Student: What is the target?

Tutor: A GntR-type helix-turn-helix domain protein from Streptosporangiales. Its site combines a helical face with short strands and their loops.

Student: These are the starting sequences.

Target: MPRWVQVYEILKEQIESGELAPGDQVPSVLRLQQMYGIATATGQKVHRALRQDGLIRTEPGMGSFVVDRAG

Binder, a 76-residue minibinder: SARRRRLTKQILPIYRPAEEDFRAENGDELDLDATKRLQQIALDRLRATGNPDLVRVFQAAAQEYLENMALIEANQ

Modelled complex:
């Protein structure tokens, strides 16, 4: 299993379980590098996949946040 | 912390309209200068609420965002 998929699945589980609730901030690429030792390109891929799957929304200038499923 | 999470959730309803207005005028891809301009617009709106805790939490998040942009640019 590729490293980016492993990190993606961890974050997806936290979102689906409610550990990261709607409106909670998802760790930034910088933070993911610190937490998991992944390269920045890998962290960007994780964020991109989470956005494509509708799990997070990026607010430019502020960060990425768990989507409220009503929208 | 729980307090930071709660304050962040109060910031987002103020930030999003500013972001939507800014993107309508400037496009969806925001470089560093545009991002800083959006942040300043949002900061002015947050200061207008009269709640300094929102301002302080927002400024920390905004600075962290800029540091994250710099990291990403440095590795491209």
């Amino acid at each position: 299993m590729p490293r980016w998929v492993q990190v993606y699945e961890i974050l997806k589980e936290q979102i689906e379980s409610g550990e990261l609730a709607p409106g909670d901030q998802v760790p930034s690429v910088l933070r993911l590098q610190q937490m998991y030792g992944i390269a920045t390109a890998t962290g960007q891929k994780v964020h991109r996949a989470l956005r494509q799957d509708g799990l997070i929304r990026t607010e430019p200038g502020m960060g990425s946040f768990v989507v409220d499923r009503a929208g | 912390s729980a307090r930071r999470r709660r304050l962040t959730k109060q910031i987002l309803p103020i930030y999003r309209p500013a972001e939507e207005d800014f993107r309508a005028e400037n496009g969806d891809e925001l470089d560093l200068d545009a991002t800083k301009r959006l942040q300043q617009i949002a900061l002015d709106r947050l200061r207008a609420t009269g709640n300094p805790d929102l301002v302080r939490v927002f400024q920390a998040a905004a600075q962290e965002y800029l540091e994250n942009m710099a990291l990403i640019e440095a590795n491209q």

How do they meet?

Tutor: The binder's first and third helices gather around the target's P60 to G63 turn, and the third continues to target V29, L30 and T40. Everything here is computational: structures and outcomes come from prediction, not an assay. We compare each design with the parent, the best one so far.

Student: With L to K at position 71, is the binder predicted to bind less or more avidly?

Tutor: Less avidly. Like leucine, lysine rests against target L30 and T40, and it adds a hydrogen bond to target Q33. However, binder N68 loses its bond to the target's V29 backbone, and binder N75 leaves T40. A charge probably suits this partly greasy patch poorly.

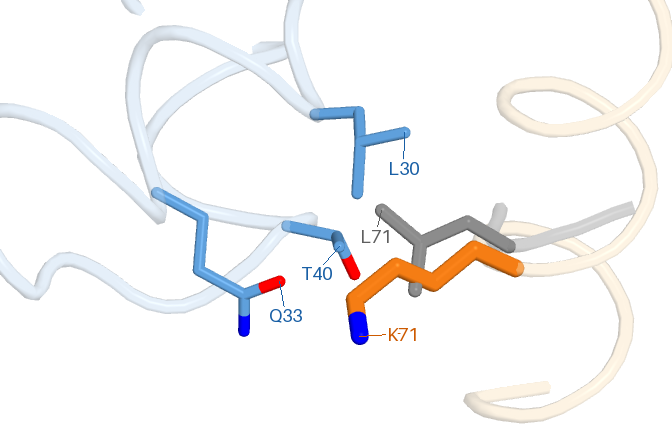
L to K at position 71 near target L30, Q33 and T40, with the old side chain gray, the new one orange and target residues blue. In every panel, a dashed line is a polar contact in that particular model; the text counts only contacts that most of the models share.

Student: What happens to predicted affinity with L to I at position 12?

Tutor: It rises. This first-helix residue keeps target M62 and F65 and now reaches E59, while binder Y65 gains a hydrogen bond to the target's G61 backbone. Isoleucine's branching may fit better in these surroundings. This becomes the parent.

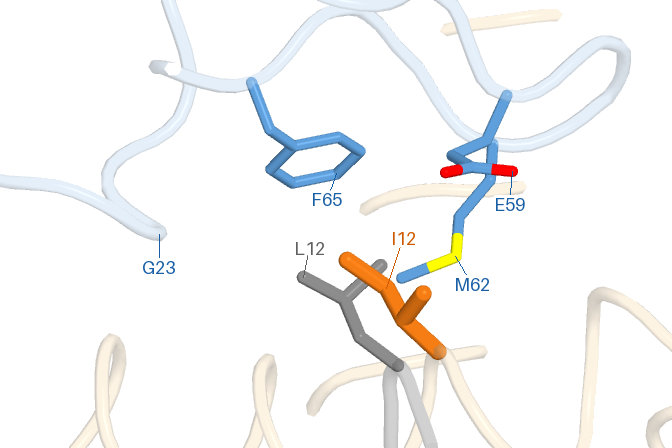
L to I at position 12, with target G23, E59, M62 and F65.

Student: Does Y to H at position 65 reduce predicted affinity?

Tutor: Yes, sharply. Tyrosine in the third helix covers target P60 through G63 and bonds to the G61 backbone. Histidine touches only G61 and M62, without that bond. The smaller ring seems unable to span the turn.

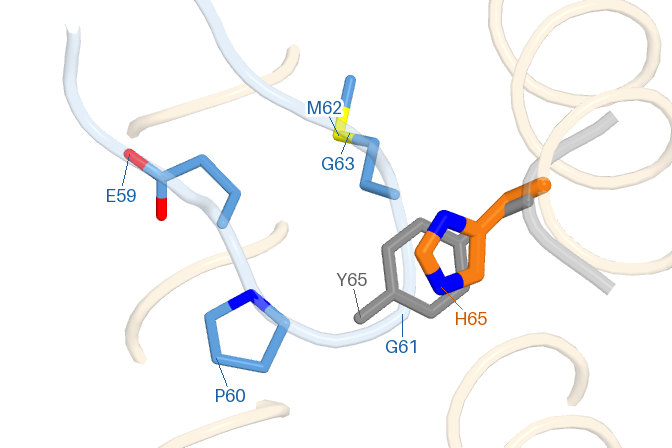
Y to H at position 65, with target E59 through G63.

Student: Does N to L at position 68 make a weaker binder in the model?

Tutor: Yes, much weaker. Asparagine touches target S28 and hydrogen-bonds to the backbone of V29 and L30. Leucine merely leans on the latter two. A bulky, wholly nonpolar side chain may sit badly against exposed backbone.

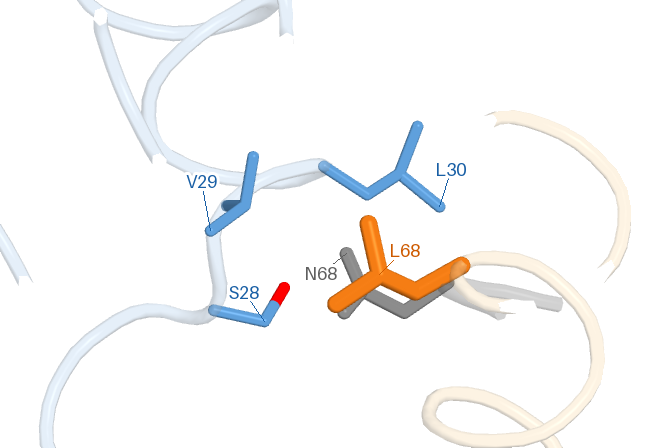
N to L at position 68, with target S28, V29 and L30.

Student: Is binding expected to be less or more avid with R to H at position 5?

Tutor: Less avid. Arginine lies along the target's A21 to D24 loop and forms a salt bridge with D24. Histidine reaches only G23 and D24, with a hydrogen bond replacing the bridge. Length and positive charge both plausibly matter.

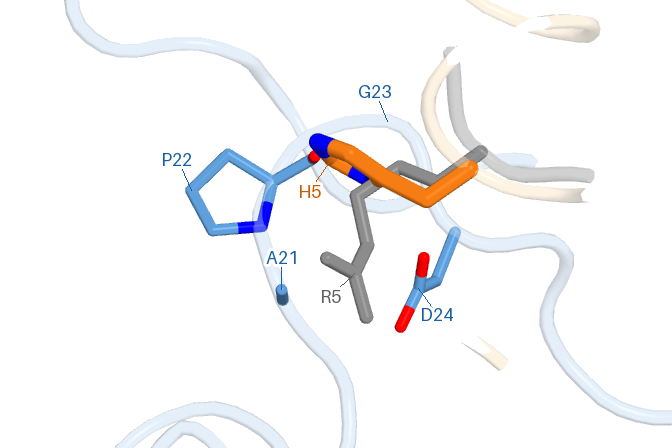
R to H at position 5, with target A21 through D24.

Student: What happens to predicted affinity with R to A at position 5, T to D at 8, R to F at 23 and F to R at 58 together?

Tutor: It falls steeply, and the binder can no longer be placed reliably. In the parent, R5 pairs with target D24, T8 meets target F65, R23 grazes target P60 and F58 meets target M62. Putting charges beside nonpolar residues could hurt, as could losing the salt bridge, but no single mutation can be blamed.

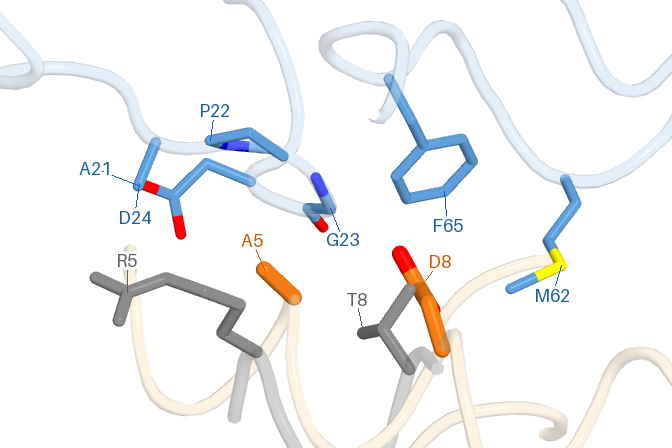
R to A at position 5 and T to D at 8, laid onto the parent's pose, with target A21 through D24, M62 and F65.

Student: Does F to L at position 58 lower the computed affinity?

Tutor: Yes. Leucine still touches target M62, but binder Y65 loses its bond to target G61 and binder I12 leaves target E59. An aromatic ring, a common partner for methionine, may support the neighboring contacts better.

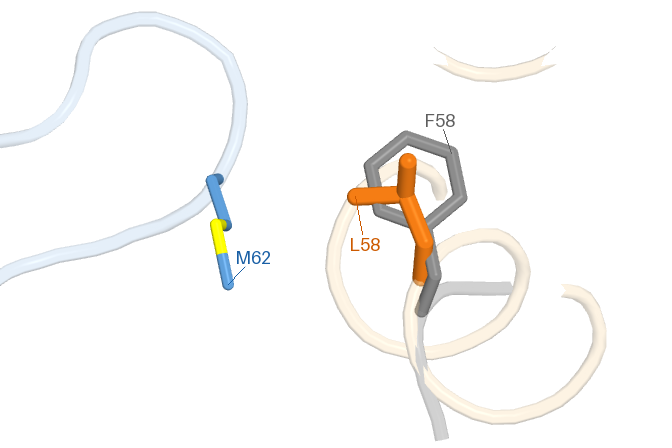
F to L at position 58, with target M62.

Student: Does E to L at position 19 weaken predicted binding?

Tutor: No, it strengthens it. The binder's glutamate sits close to target E59, another negative charge. Leucine keeps the contact with target P60 and presumably relieves the repulsion. The new parent carries I12 and L19.

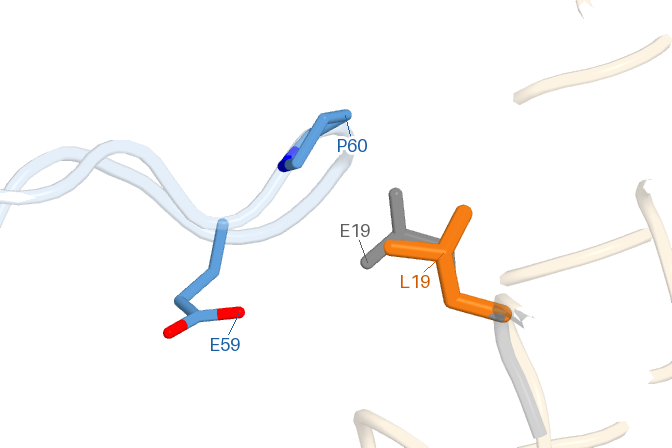
E to L at position 19, with target E59 and P60.

Student: With I to L at position 72, is modelled binding less or more avid?

Tutor: About equally avid. Both side chains meet target V29 and Q44 from the third helix, and leucine adds T40. Either shape seems adequate, so the parent stays.

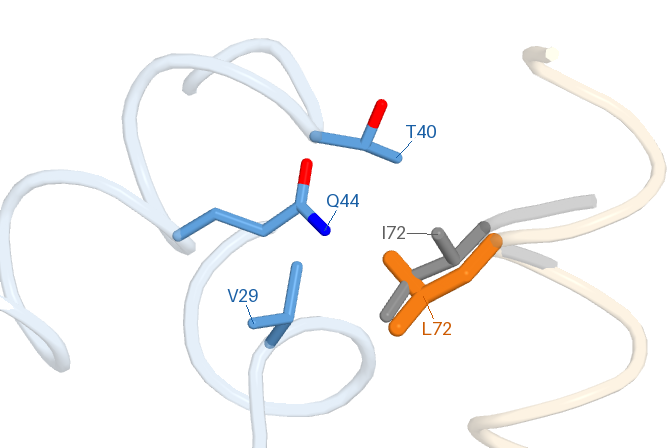
I to L at position 72, with target V29, T40 and Q44.

Student: What does T to I at position 8 do to expected affinity?

Tutor: It holds about steady. Both residues lie against target F65, and a new hydrogen bond from binder R4 to target Q25 brings no clear gain. Threonine apparently covers enough of the ring, and we keep it.

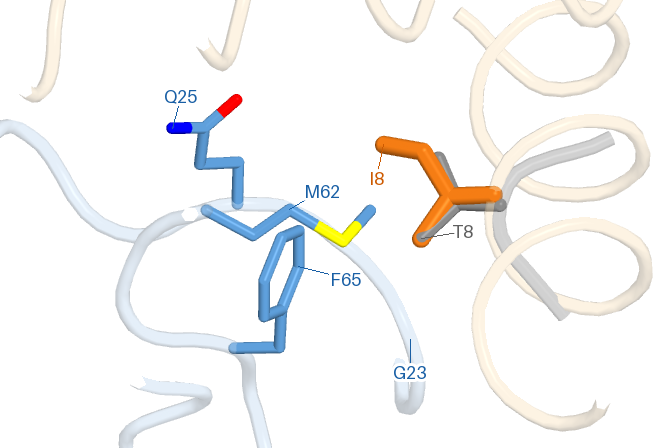
T to I at position 8, with target G23, Q25, M62 and F65.

Student: Does F to Y at position 58 reduce predicted affinity?

Tutor: No, it seems steady. Tyrosine preserves the contact with target M62, which fits a preference for an aromatic ring here. Phenylalanine stays.

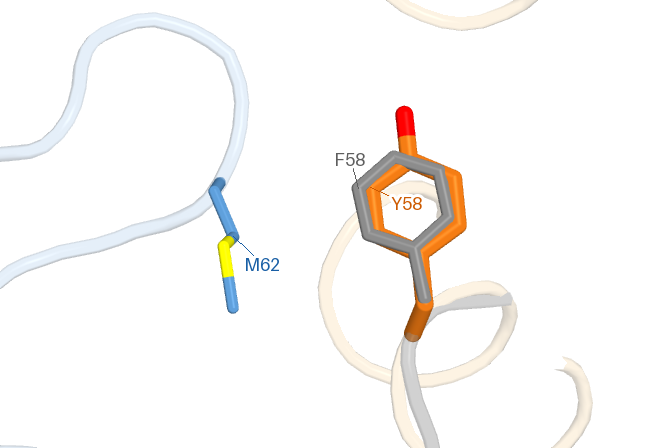
F to Y at position 58, with target M62.

Student: Is L to M at position 71 predicted to make a weaker binder?

Tutor: No, binding is essentially unchanged. Methionine keeps target L30 and T40 and adds V29. Unlike lysine it is uncharged, which probably explains why it is tolerated. The parent keeps leucine.

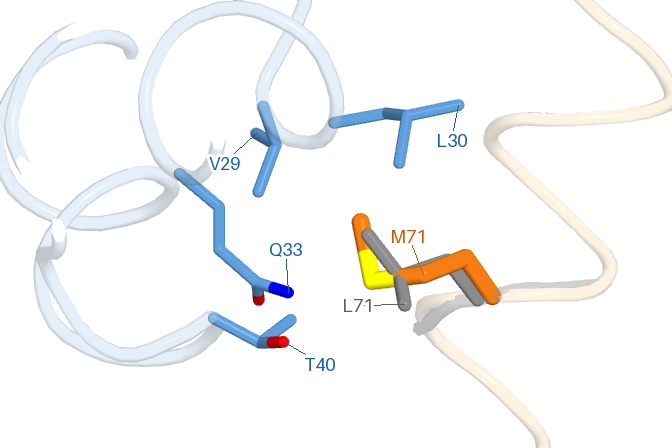
L to M at position 71, with target V29, L30, Q33 and T40.

Student: Take I to L at position 12, E to A at 20, A to L at 61 and N to T at 68. Is predicted binding less or more avid?

Tutor: More avid, and all four enter the parent. Binder L12 trades target E59 for G23, keeping M62 and F65. Position 20 has no lasting target contact either way. Binder L61 settles against target M62, which alanine only brushes. Binder T68 rests on target V29 and L30 without asparagine's backbone bonds. Elsewhere, binder K9 gains a salt bridge to target D24, and binder R5 bonds to the target's E19 backbone.

Student: How does that square with the earlier designs at 12 and 68?

Tutor: Those bonds at 68 are evidently dispensable in this combination, so leucine's trouble there may be its bulk or lack of polarity. Restoring L12 might be helpful here, or a cost the others outweigh. We cannot credit any one mutation.

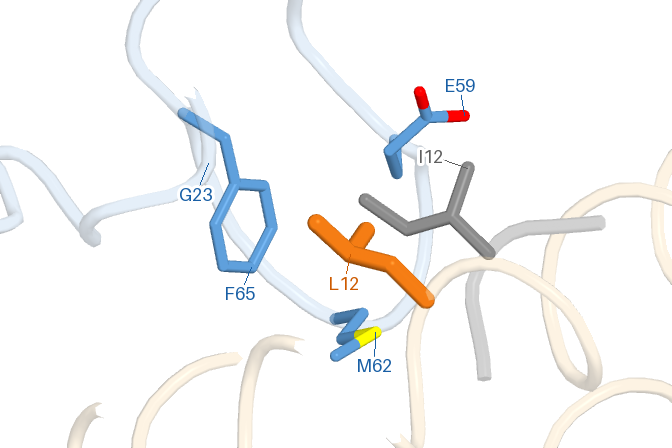
I to L at position 12, with target G23, E59, M62 and F65.

Student: What happens to computed affinity with E to F at position 64?

Tutor: It drops a long way. Glutamate in the third helix hydrogen-bonds to target S28. Phenylalanine presses against S28 and target L30 but cannot make that bond, and binder K9 loses its bridge to target D24. The serine likely needs a polar partner.

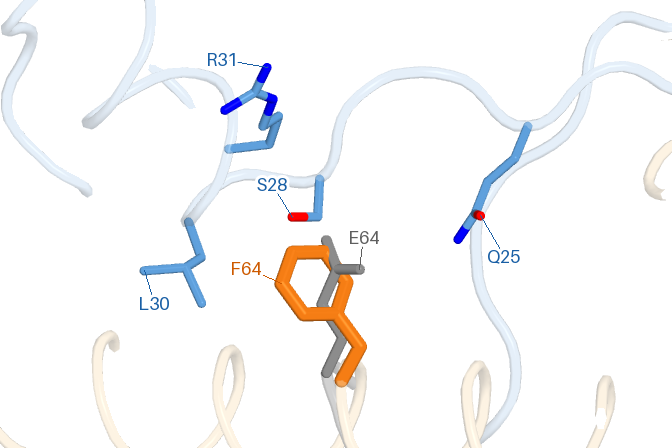
E to F at position 64, with target Q25, S28, L30 and R31.

Student: Does L to R at position 19 reduce expected affinity?

Tutor: No, it stays about level, and leucine remains. In this parent leucine only skims target E59 and P60, and arginine skims P60 without pairing with E59. This suggests that the earlier gain comes from removing a negative charge. Binder K9 again loses target D24, so that bridge seems expendable.

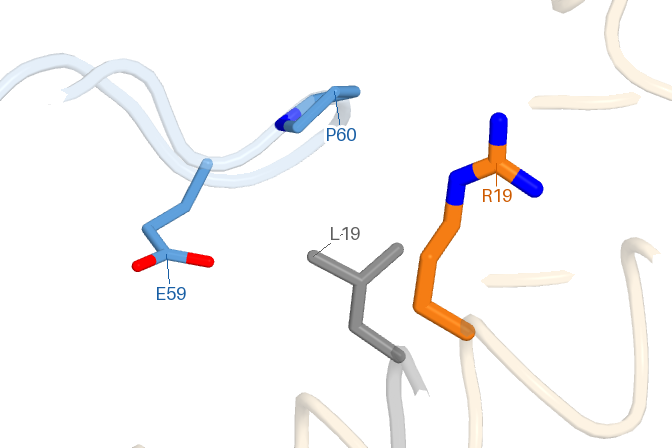
L to R at position 19, with target E59 and P60.

Student: Does N to S at position 75 weaken binding in the model?

Tutor: No, it is much the same. Near the binder's end, serine keeps the contact with target T40 and adds a hydrogen bond to it. At this edge, water may compete for such a bond. Asparagine stays.

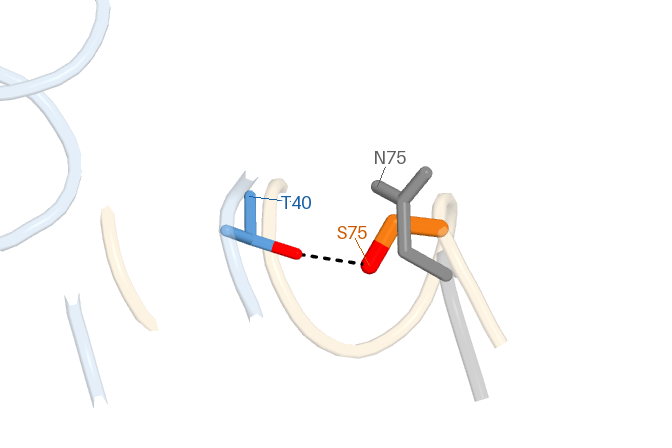
N to S at position 75, with target T40.

Student: With Y to W at position 15, is predicted binding less or more avid?

Tutor: Less avid. Tyrosine in the first helix lies along target E59 through M62 and bonds to the P60 backbone. Tryptophan keeps the bond but packs against only G61 and M62. Its larger ring seems to follow the turn less closely.

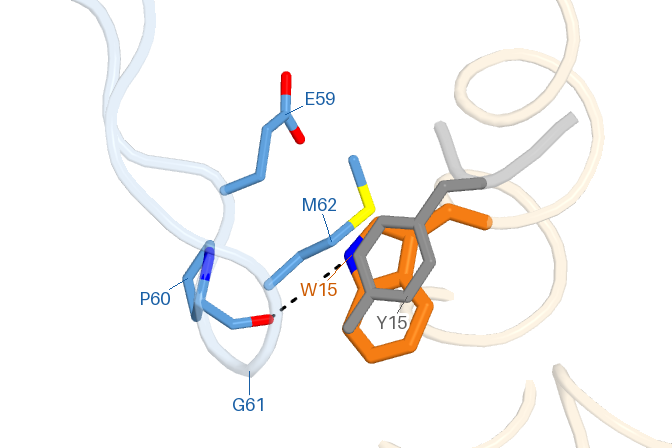
Y to W at position 15, with target E59 through M62.

Student: Which design is best overall?

Tutor: The one carrying L19, A20, L61 and T68, with position 12 back at leucine. Its interface is confidently modelled, and it is predicted to bind far better than the start.

Its sequence is: SARRRRLTKQILPIYRPALADFRAENGDELDLDATKRLQQIALDRLRATGNPDLVRVFQALAQEYLETMALIEANQ

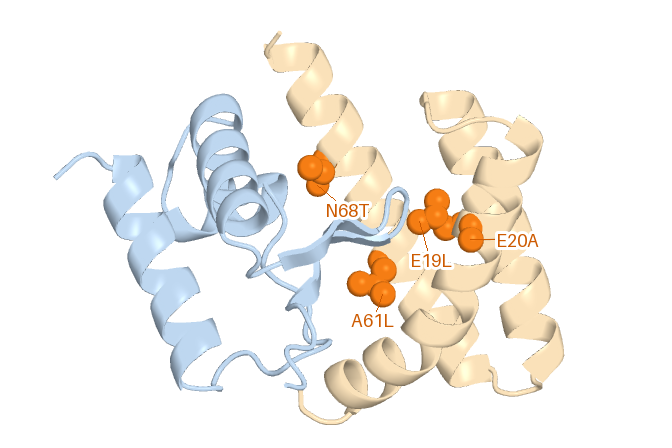
The final complex, with the target pale blue, the binder pale orange and side chains that differ from the start as orange spheres.

Student: So what does this target want from a binder?

Tutor: The predictions favor tyrosines at binder positions 15 and 65 around the target's P60 to G63 turn, with nonpolar residues at 11, 12 and 61 and an aromatic at 58 around target M62. They favor arginine at 5 for target D24 and glutamate at 64 for target S28. Along the target's helical face, they favor a small polar residue at 68 and aliphatic or methionine-like packing at 71 and 72. Binder positions 8 and 75 allow some latitude.

They disfavor a negative charge at binder position 19, lysine at 71, bulky nonpolar residues at 64 or 68, and the ring swaps to tryptophan at 15 or histidine at 65.